# Minibinder design review: a DUF4287 domain-containing protein

The target is a DUF4287 domain-containing protein from Actinomycetota.

Target sequence: MGYWHSVMKDIADLKYPQQIAYLKEEHGFSQEHANALVMYSRGSKSSKRFSTFDSFLAKHDVVKQKTVKKIFKSIQSKYPKLELVIAWNQPMLKLDKDYIFGVSIARNHILIAPFNSEVIKSMEKDLHGFKVNKKTIQVPVDWKVDEKLLHKMIRLNLKNLRD

Starting binder: SERERRQFEELSGFPADRIADMTDVDELVDFLAGIPPDVFPQFGGEFLRFANRMIAEVAERERRLQ

The predicted pose of the binder on its target:
Amino acid sequence: MGYWHSVMKDIADLKYPQQIAYLKEEHGFSQEHANALVMYSRGSKSSKRFSTFDSFLAKHDVVKQKTVKKIFKSIQSKYPKLELVIAWNQPMLKLDKDYIFGVSIARNHILIAPFNSEVIKSMEKDLHGFKVNKKTIQVPVDWKVDEKLLHKMIRLNLKNLRD
Amino acid sequence: SERERRQFEELSGFPADRIADMTDVDELVDFLAGIPPDVFPQFGGEFLRFANRMIAEVAERERRLQ
Repeated sequence: MGYWHSVMKDIADLKYPQQIAYLKEEHGFSQEHANALVMYSRGSKSSKRFSTFDSFLAKHDVVKQKTVKKIFKSIQSKYPKLELVIAWNQPMLKLDKDYIFGVSIARNHILIAPFNSEVIKSMEKDLHGFKVNKKTIQVPVDWKVDEKLLHKMIRLNLKNLRD
Repeated sequence: SERERRQFEELSGFPADRIADMTDVDELVDFLAGIPPDVFPQFGGEFLRFANRMIAEVAERERRLQ
């Protein structure tokens, strides 16, 4: 790690294609090994910032911070046993070993996820006003948080766990 | 276990949906680098294979825009 850490520091200002070319040409890396080293290097520079909910939010503008805080507050107010954790560098709500809900922040929208495709199917009518991806739902960055929608999503998810 | 495998598959929907229209490979690599395989360490190899596929896809999208 010490040697490769030093190498990656020397090329940290390069864009991804140049980092890969350097590792492949100067050090004989495969594409996949170069990808792993680049990701590891970039992740270690920022790993501390993603350990808390506040550190996750701090990377985003105040509008997104406010909306995401409201989403989690709304859910946790009704379901206080759900634990807010950072997992896969994203804020999530967990019950014991099961991931129940999560949020990711894109440039122009917020993604919410129940981590249960059956819940999304069950809520098809409730979600008509949203762009629904494969496993996530897009909401506006300044969404007027629909607490009833969120509570229904969590209720259905928790019911499916017990079944 | 099968529960853990199912959860991994559902959780992997975040990166997949988040990157669906990305065209900047450096942005993608920064995003993926922030997702260590800390939830299910036994699936670290699967995450790396997933990440390699996504990098290839976004790099191709970026190339097509040139």

All structures and binding changes here are computer predictions, not measurements.

## The target's strands and helical face

F14S changes a phenylalanine in binder helix 1 that rests against target Q90, M92, V103, S104, A113, F115 and T136. With this mutation, predicted affinity falls sharply, and the starting design remains the reference. The variant has no reliable bound structure. Serine is probably too small and polar to fill this largely nonpolar pocket on the target's strands.

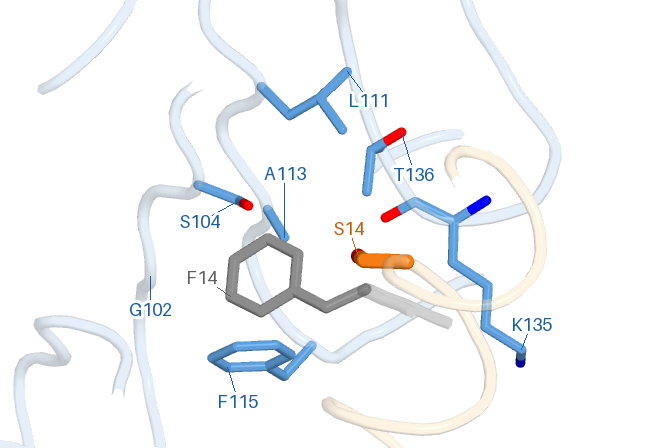
F14S laid onto the reference pose near target S104, A113 and F115, with the old side chain gray, the new one orange and target residues blue. Only one of the repeated predictions is pictured each time, with dashes for its possible hydrogen bonds; the text follows the consensus of the predictions, so the two can differ.

P36A and I55F come together. Binder P36, in helix 2, grazes target W88, while I55, in helix 3, lies against target Y16 and N35. Grafting both onto the reference improves its predicted grip, and both are carried forward. A36 makes no lasting contact, and F55 keeps the isoleucine's partners. Binder D30 gains a salt bridge to target K48, and the backbone of binder G34 hydrogen-bonds to target R49. Helix 2 may settle differently, but neither mutation can be credited alone.

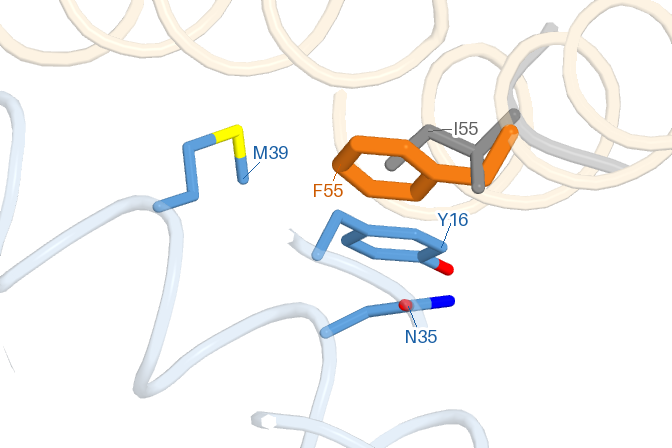
I55F beside target Y16, N35 and M39.

E27Q removes a charge from a helix 2 residue with no stable target contact. Predicted binding moves downward, so the reference stays. Q27 finds no partner either. Binder F43 picks up target W88, while binder Q7 loses its packing against target Y99. These shifts do not clearly explain the decline, though the acid may offer some longer-range attraction to target R107.

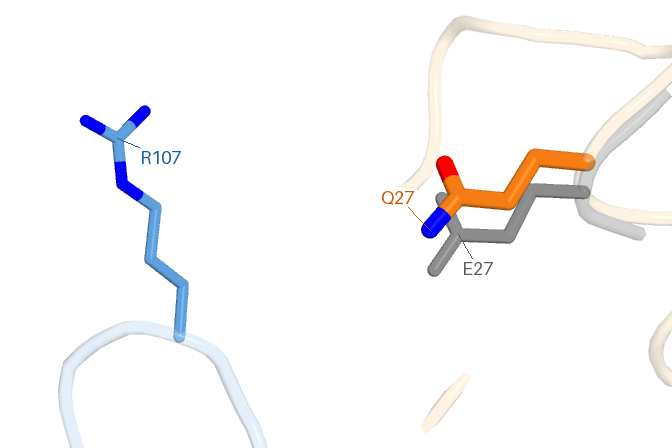
E27Q near target R107.

F47S replaces a helix 3 ring that leans on target M39. In silico it looks like a downgrade, and it is dropped. S47 no longer reaches the target. Binder A51 also loses M39, and the backbone of binder D26 loses its hydrogen bond to target R42, although binder E10 gains packing against target S117. The ring probably both covers the methionine and supports the surrounding binder helices.

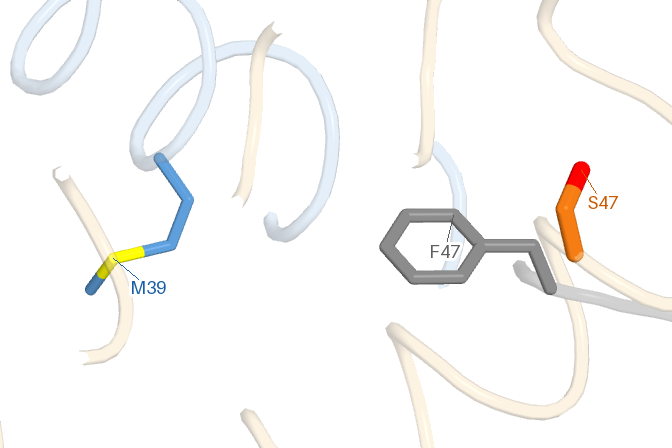
F47S beside target M39.

## Nonpolar side chains on helices 1 and 3

L11Q puts an amide in place of a helix 1 leucine nestled among target W88, M92, Y99 and F115. The predicted verdict is an equivalent binder, and the reference keeps L11. Of those partners, Q11 retains only W88. Binder R3 loses its salt bridge to target D98, and binder Q7 and E10 lose packing against target Y99 and F115, respectively. The rest of the interface apparently holds without these contacts.

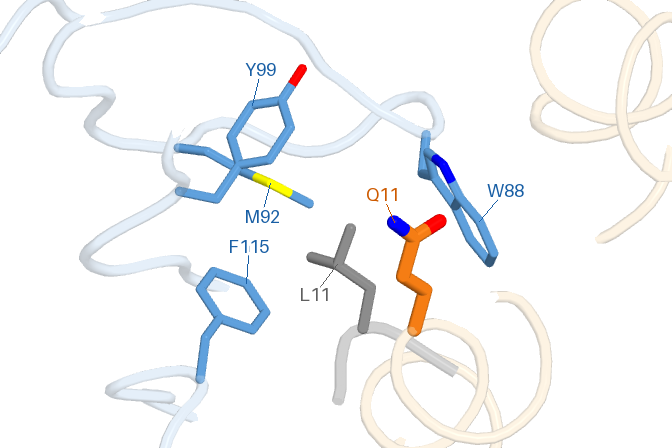
L11Q among target W88, M92, Y99 and F115.

F55Y adds a hydroxyl to the binder ring that contacts target Y16 and N35. Modelled affinity falls, and F55 stays. Y55 keeps N35 but loses Y16, and binder A51 parts from target M39. The hydroxyl may be awkward to accommodate here, displacing the ring from the target's tyrosine.

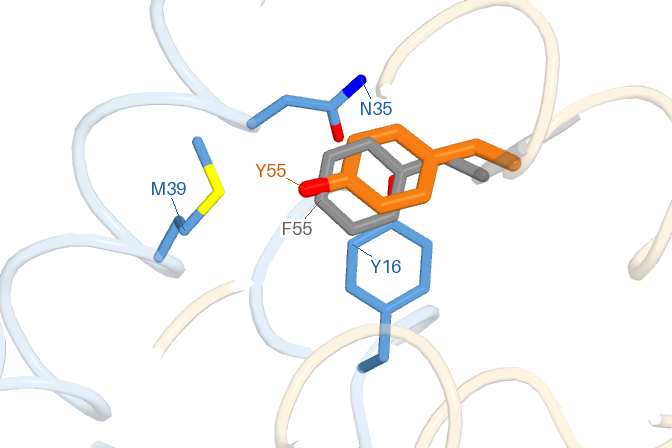
F55Y beside target Y16, N35 and M39.

F14M returns to the strand pocket, where binder F14 now touches target G102 as well as its original partners. The mutation tightens the predicted grip and joins the reference. M14 gives up target M92 but keeps Q90, G102, V103, S104, A113, F115 and T136. Taken with F14S, this suggests that the pocket needs nonpolar bulk but no ring, and that a flexible chain fits its shape better.

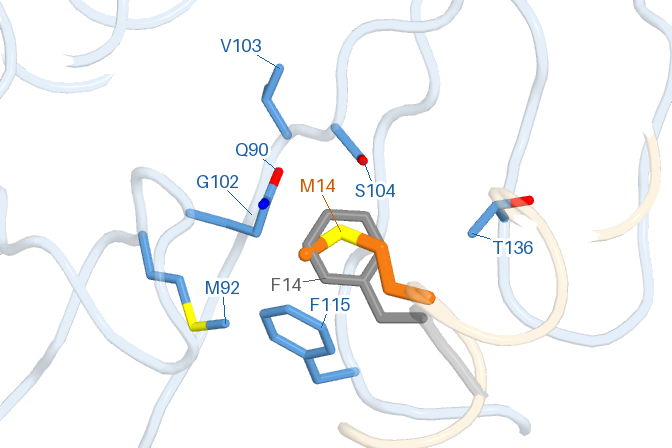
F14M among target Q90, M92, G102, V103, S104, F115 and T136.

## Helix 2 and the loop before it

V29A and F31M alter helix 2 together. Binder V29 sits against target Y16 and R42, while F31 only brushes target Q90 and S104. Predicted binding heads steeply downward, and neither mutation is kept. No dependable complex emerges. Lost interface packing or a disturbed binder core could be responsible, and this variant cannot separate the two mutations.

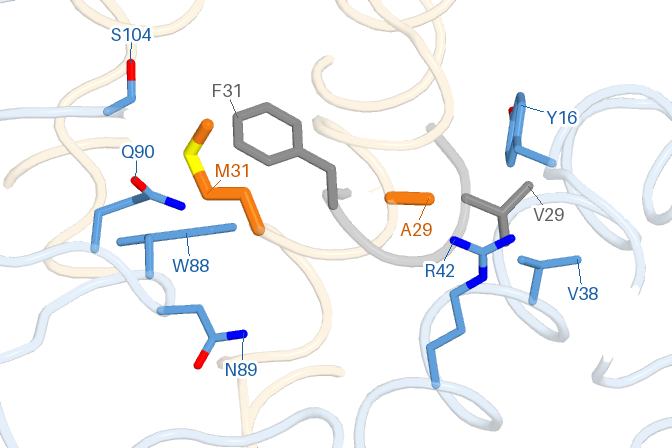
V29A and F31M with target Y16, V38, R42, W88, N89, Q90 and S104.

L32W enlarges a helix 2 residue that touches target M39. Computationally it looks like a major downgrade, so L32 stays. The model cannot place the variant with confidence. The indole is plausibly too large for the leucine's space, crowding either the target or the binder's own helices.

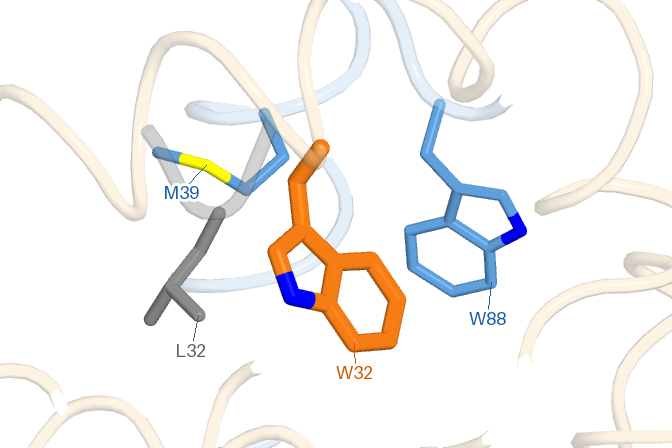
L32W near target M39 and W88.

D21Q and L32I pair a change at a binder loop residue that skims target H109 with another at the leucine against target M39. The predicted verdict is a severely impaired binder, and the reference is unchanged. Again the binding mode is uncertain. Isoleucine branches close to the backbone and may fit this helix poorly, but removing the loop aspartate could matter just as much.

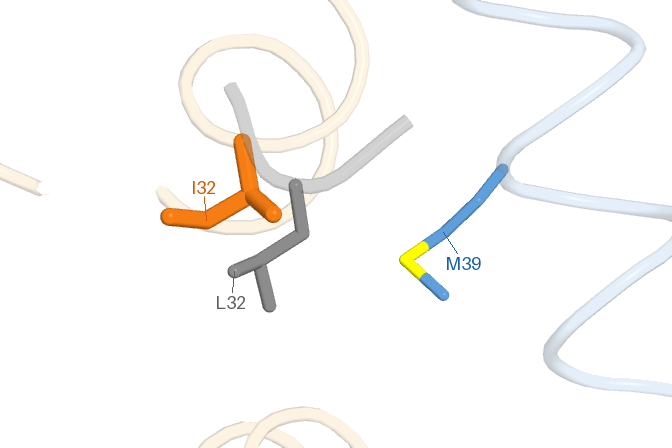
L32I beside target M39.

## Along helix 1

D17G removes a binder side chain that contacts target N133 and T136, hydrogen-bonding to the T136 side chain and the backbone of K135 and T136. Predicted affinity holds steady, and D17 is retained. G17 only grazes target L111 and T136, and binder R18 loses its packing against L111. The hydrogen bonds may bring little net benefit because water can satisfy the same groups.

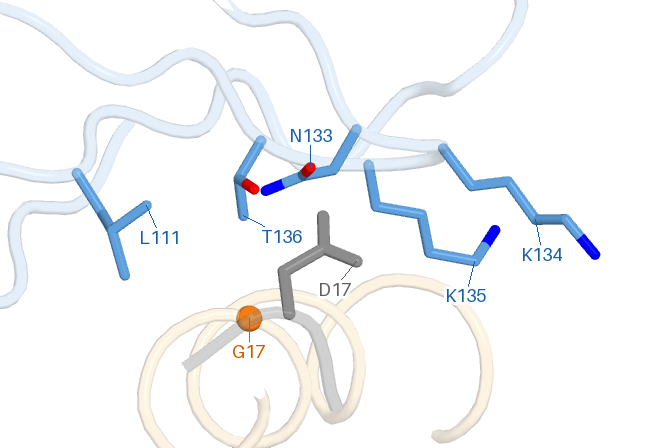
D17G beside target L111, N133, K134, K135 and T136.

S12M lengthens a small polar binder residue that touches target W88. Added to the reference, it strengthens the predicted hold and is carried forward. M12 has the same partner, so the gain comes without a new one. Methionine probably covers the indole better than serine does, and it may also stabilize the helix.

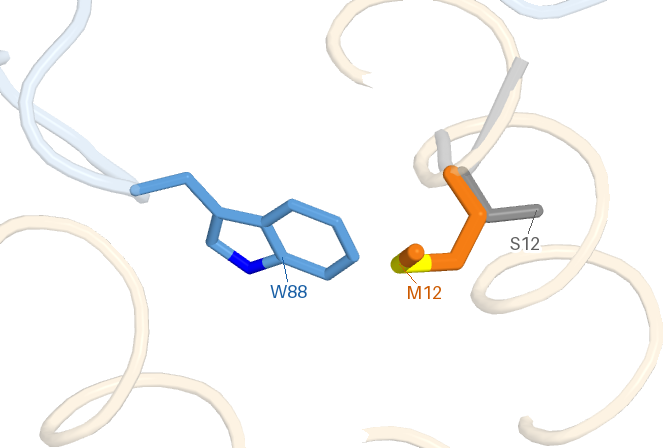
S12M beside target W88.

E9Q neutralizes a binder glutamate in marginal contact with target K135. Predicted binding shows no clear movement, and the mutation is not adopted. Q9 has no persistent partner, and binder V25 slips away from target P17. The charge at this peripheral position seems to contribute little.

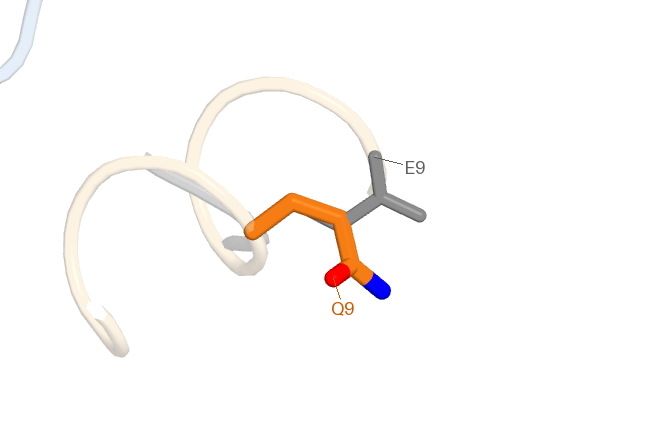
E9Q, with no target residue close enough to be drawn.

## Around target Y16, R42 and R49

V25G strips the side chain from a helix 2 residue lying against target Y16 and P17. In the model it looks like a wash, and V25 stays. G25 only just reaches Y16, and the backbone of binder D26 loses its hydrogen bond to target R42. Binder V29, however, gains target V38 and M39, which may offset the losses.

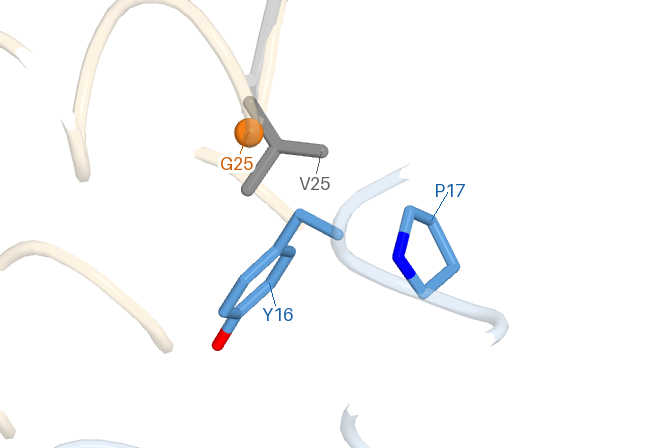
V25G beside target Y16 and P17.

G34Y installs a large ring at the helix 2 glycine whose backbone hydrogen-bonds to target R49. The prediction is a greatly impaired binder, so G34 is retained. No credible docked arrangement results. The backbone probably approaches the target too closely to leave room for tyrosine, or needs a conformation that favors glycine.

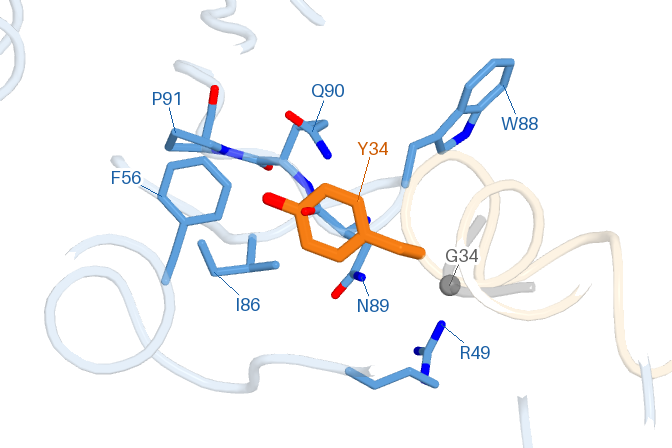
G34Y laid onto the reference pose near target R49, W88, N89, Q90 and P91.

V29A, now alone, trims the binder valine against target Y16 and R42. Computed affinity stays about level, and the reference keeps V29. A29 holds both partners, binder E27 gains a salt bridge to target R107, and binder L32 picks up contact with target M39. This points to F31M, or the combination, as the source of the earlier paired variant's decline, although the reference has since acquired S12M.

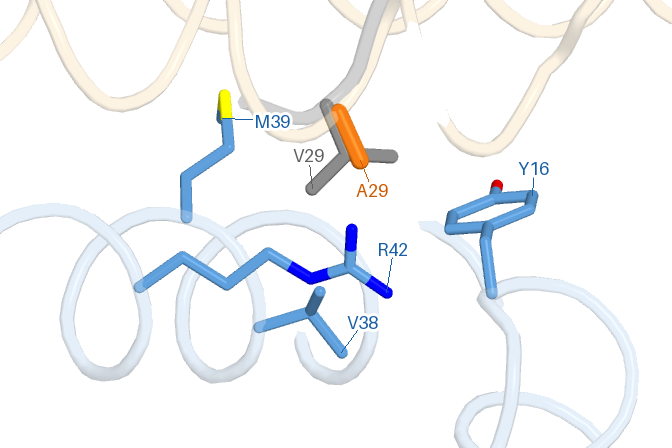
V29A among target Y16, V38, M39 and R42.

F55M exchanges the helix 3 ring against target Y16 and N35 for a flexible chain. The swap leaves the predicted grip essentially unchanged and is not carried forward. M55 keeps both partners and adds target M39, while binder V25 loses target P17. Aromaticity therefore seems unnecessary here, and the contrast with tyrosine suggests a preference for nonpolar side chains.

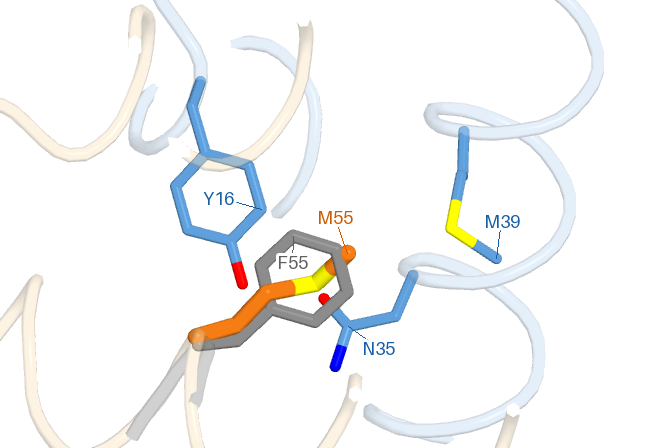
F55M beside target Y16, N35 and M39.

## What the target wants from a binder

The best design carries S12M, F14M, P36A and I55F. It is predicted to bind far better than the starting design, with a confidently modelled interface.

Final binder: SERERRQFEELMGMPADRIADMTDVDELVDFLAGIAPDVFPQFGGEFLRFANRMFAEVAERERRLQ

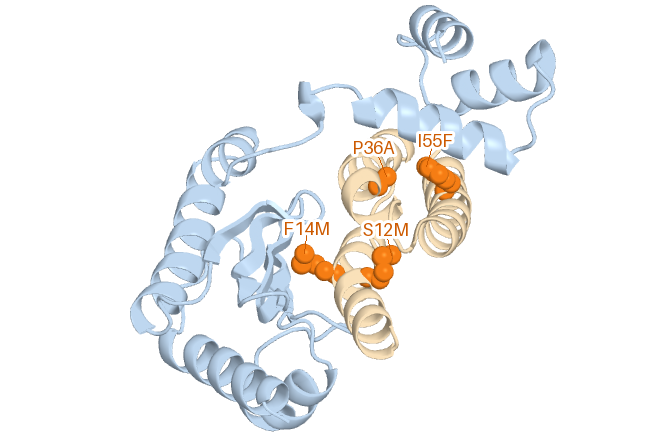
The whole final complex, with the target pale blue, the binder pale orange and side chains that differ from the start as orange spheres.

The predictions favor nonpolar coverage of the target's strand pocket, its W88 and its helical face. Binder position 14 needs a substantial hydrophobic side chain for the pocket around target V103, A113 and F115, with methionine preferred to phenylalanine. Methionine is also favored over serine at binder position 12, against target W88. On the helical face, the predictions favor binder F47 against target M39, and phenylalanine or methionine at binder position 55 against target Y16 and N35.

In helix 2, they favor keeping L32, G34 and E27, and tentatively F31. Binder D26 and D30 supply acids for target R42 and K48, while binder E10 pairs with target K135, though none of these three was mutated. Binder positions 9, 11, 17, 25 and 29 each tolerate the substitution tried there on its own, so many contacts do not necessarily make a residue essential.

The changes to avoid, on these predictions, are serine at binder positions 14 and 47, large rings at 32 and 34, tyrosine at 55, glutamine at 27, and the D21Q and L32I pair.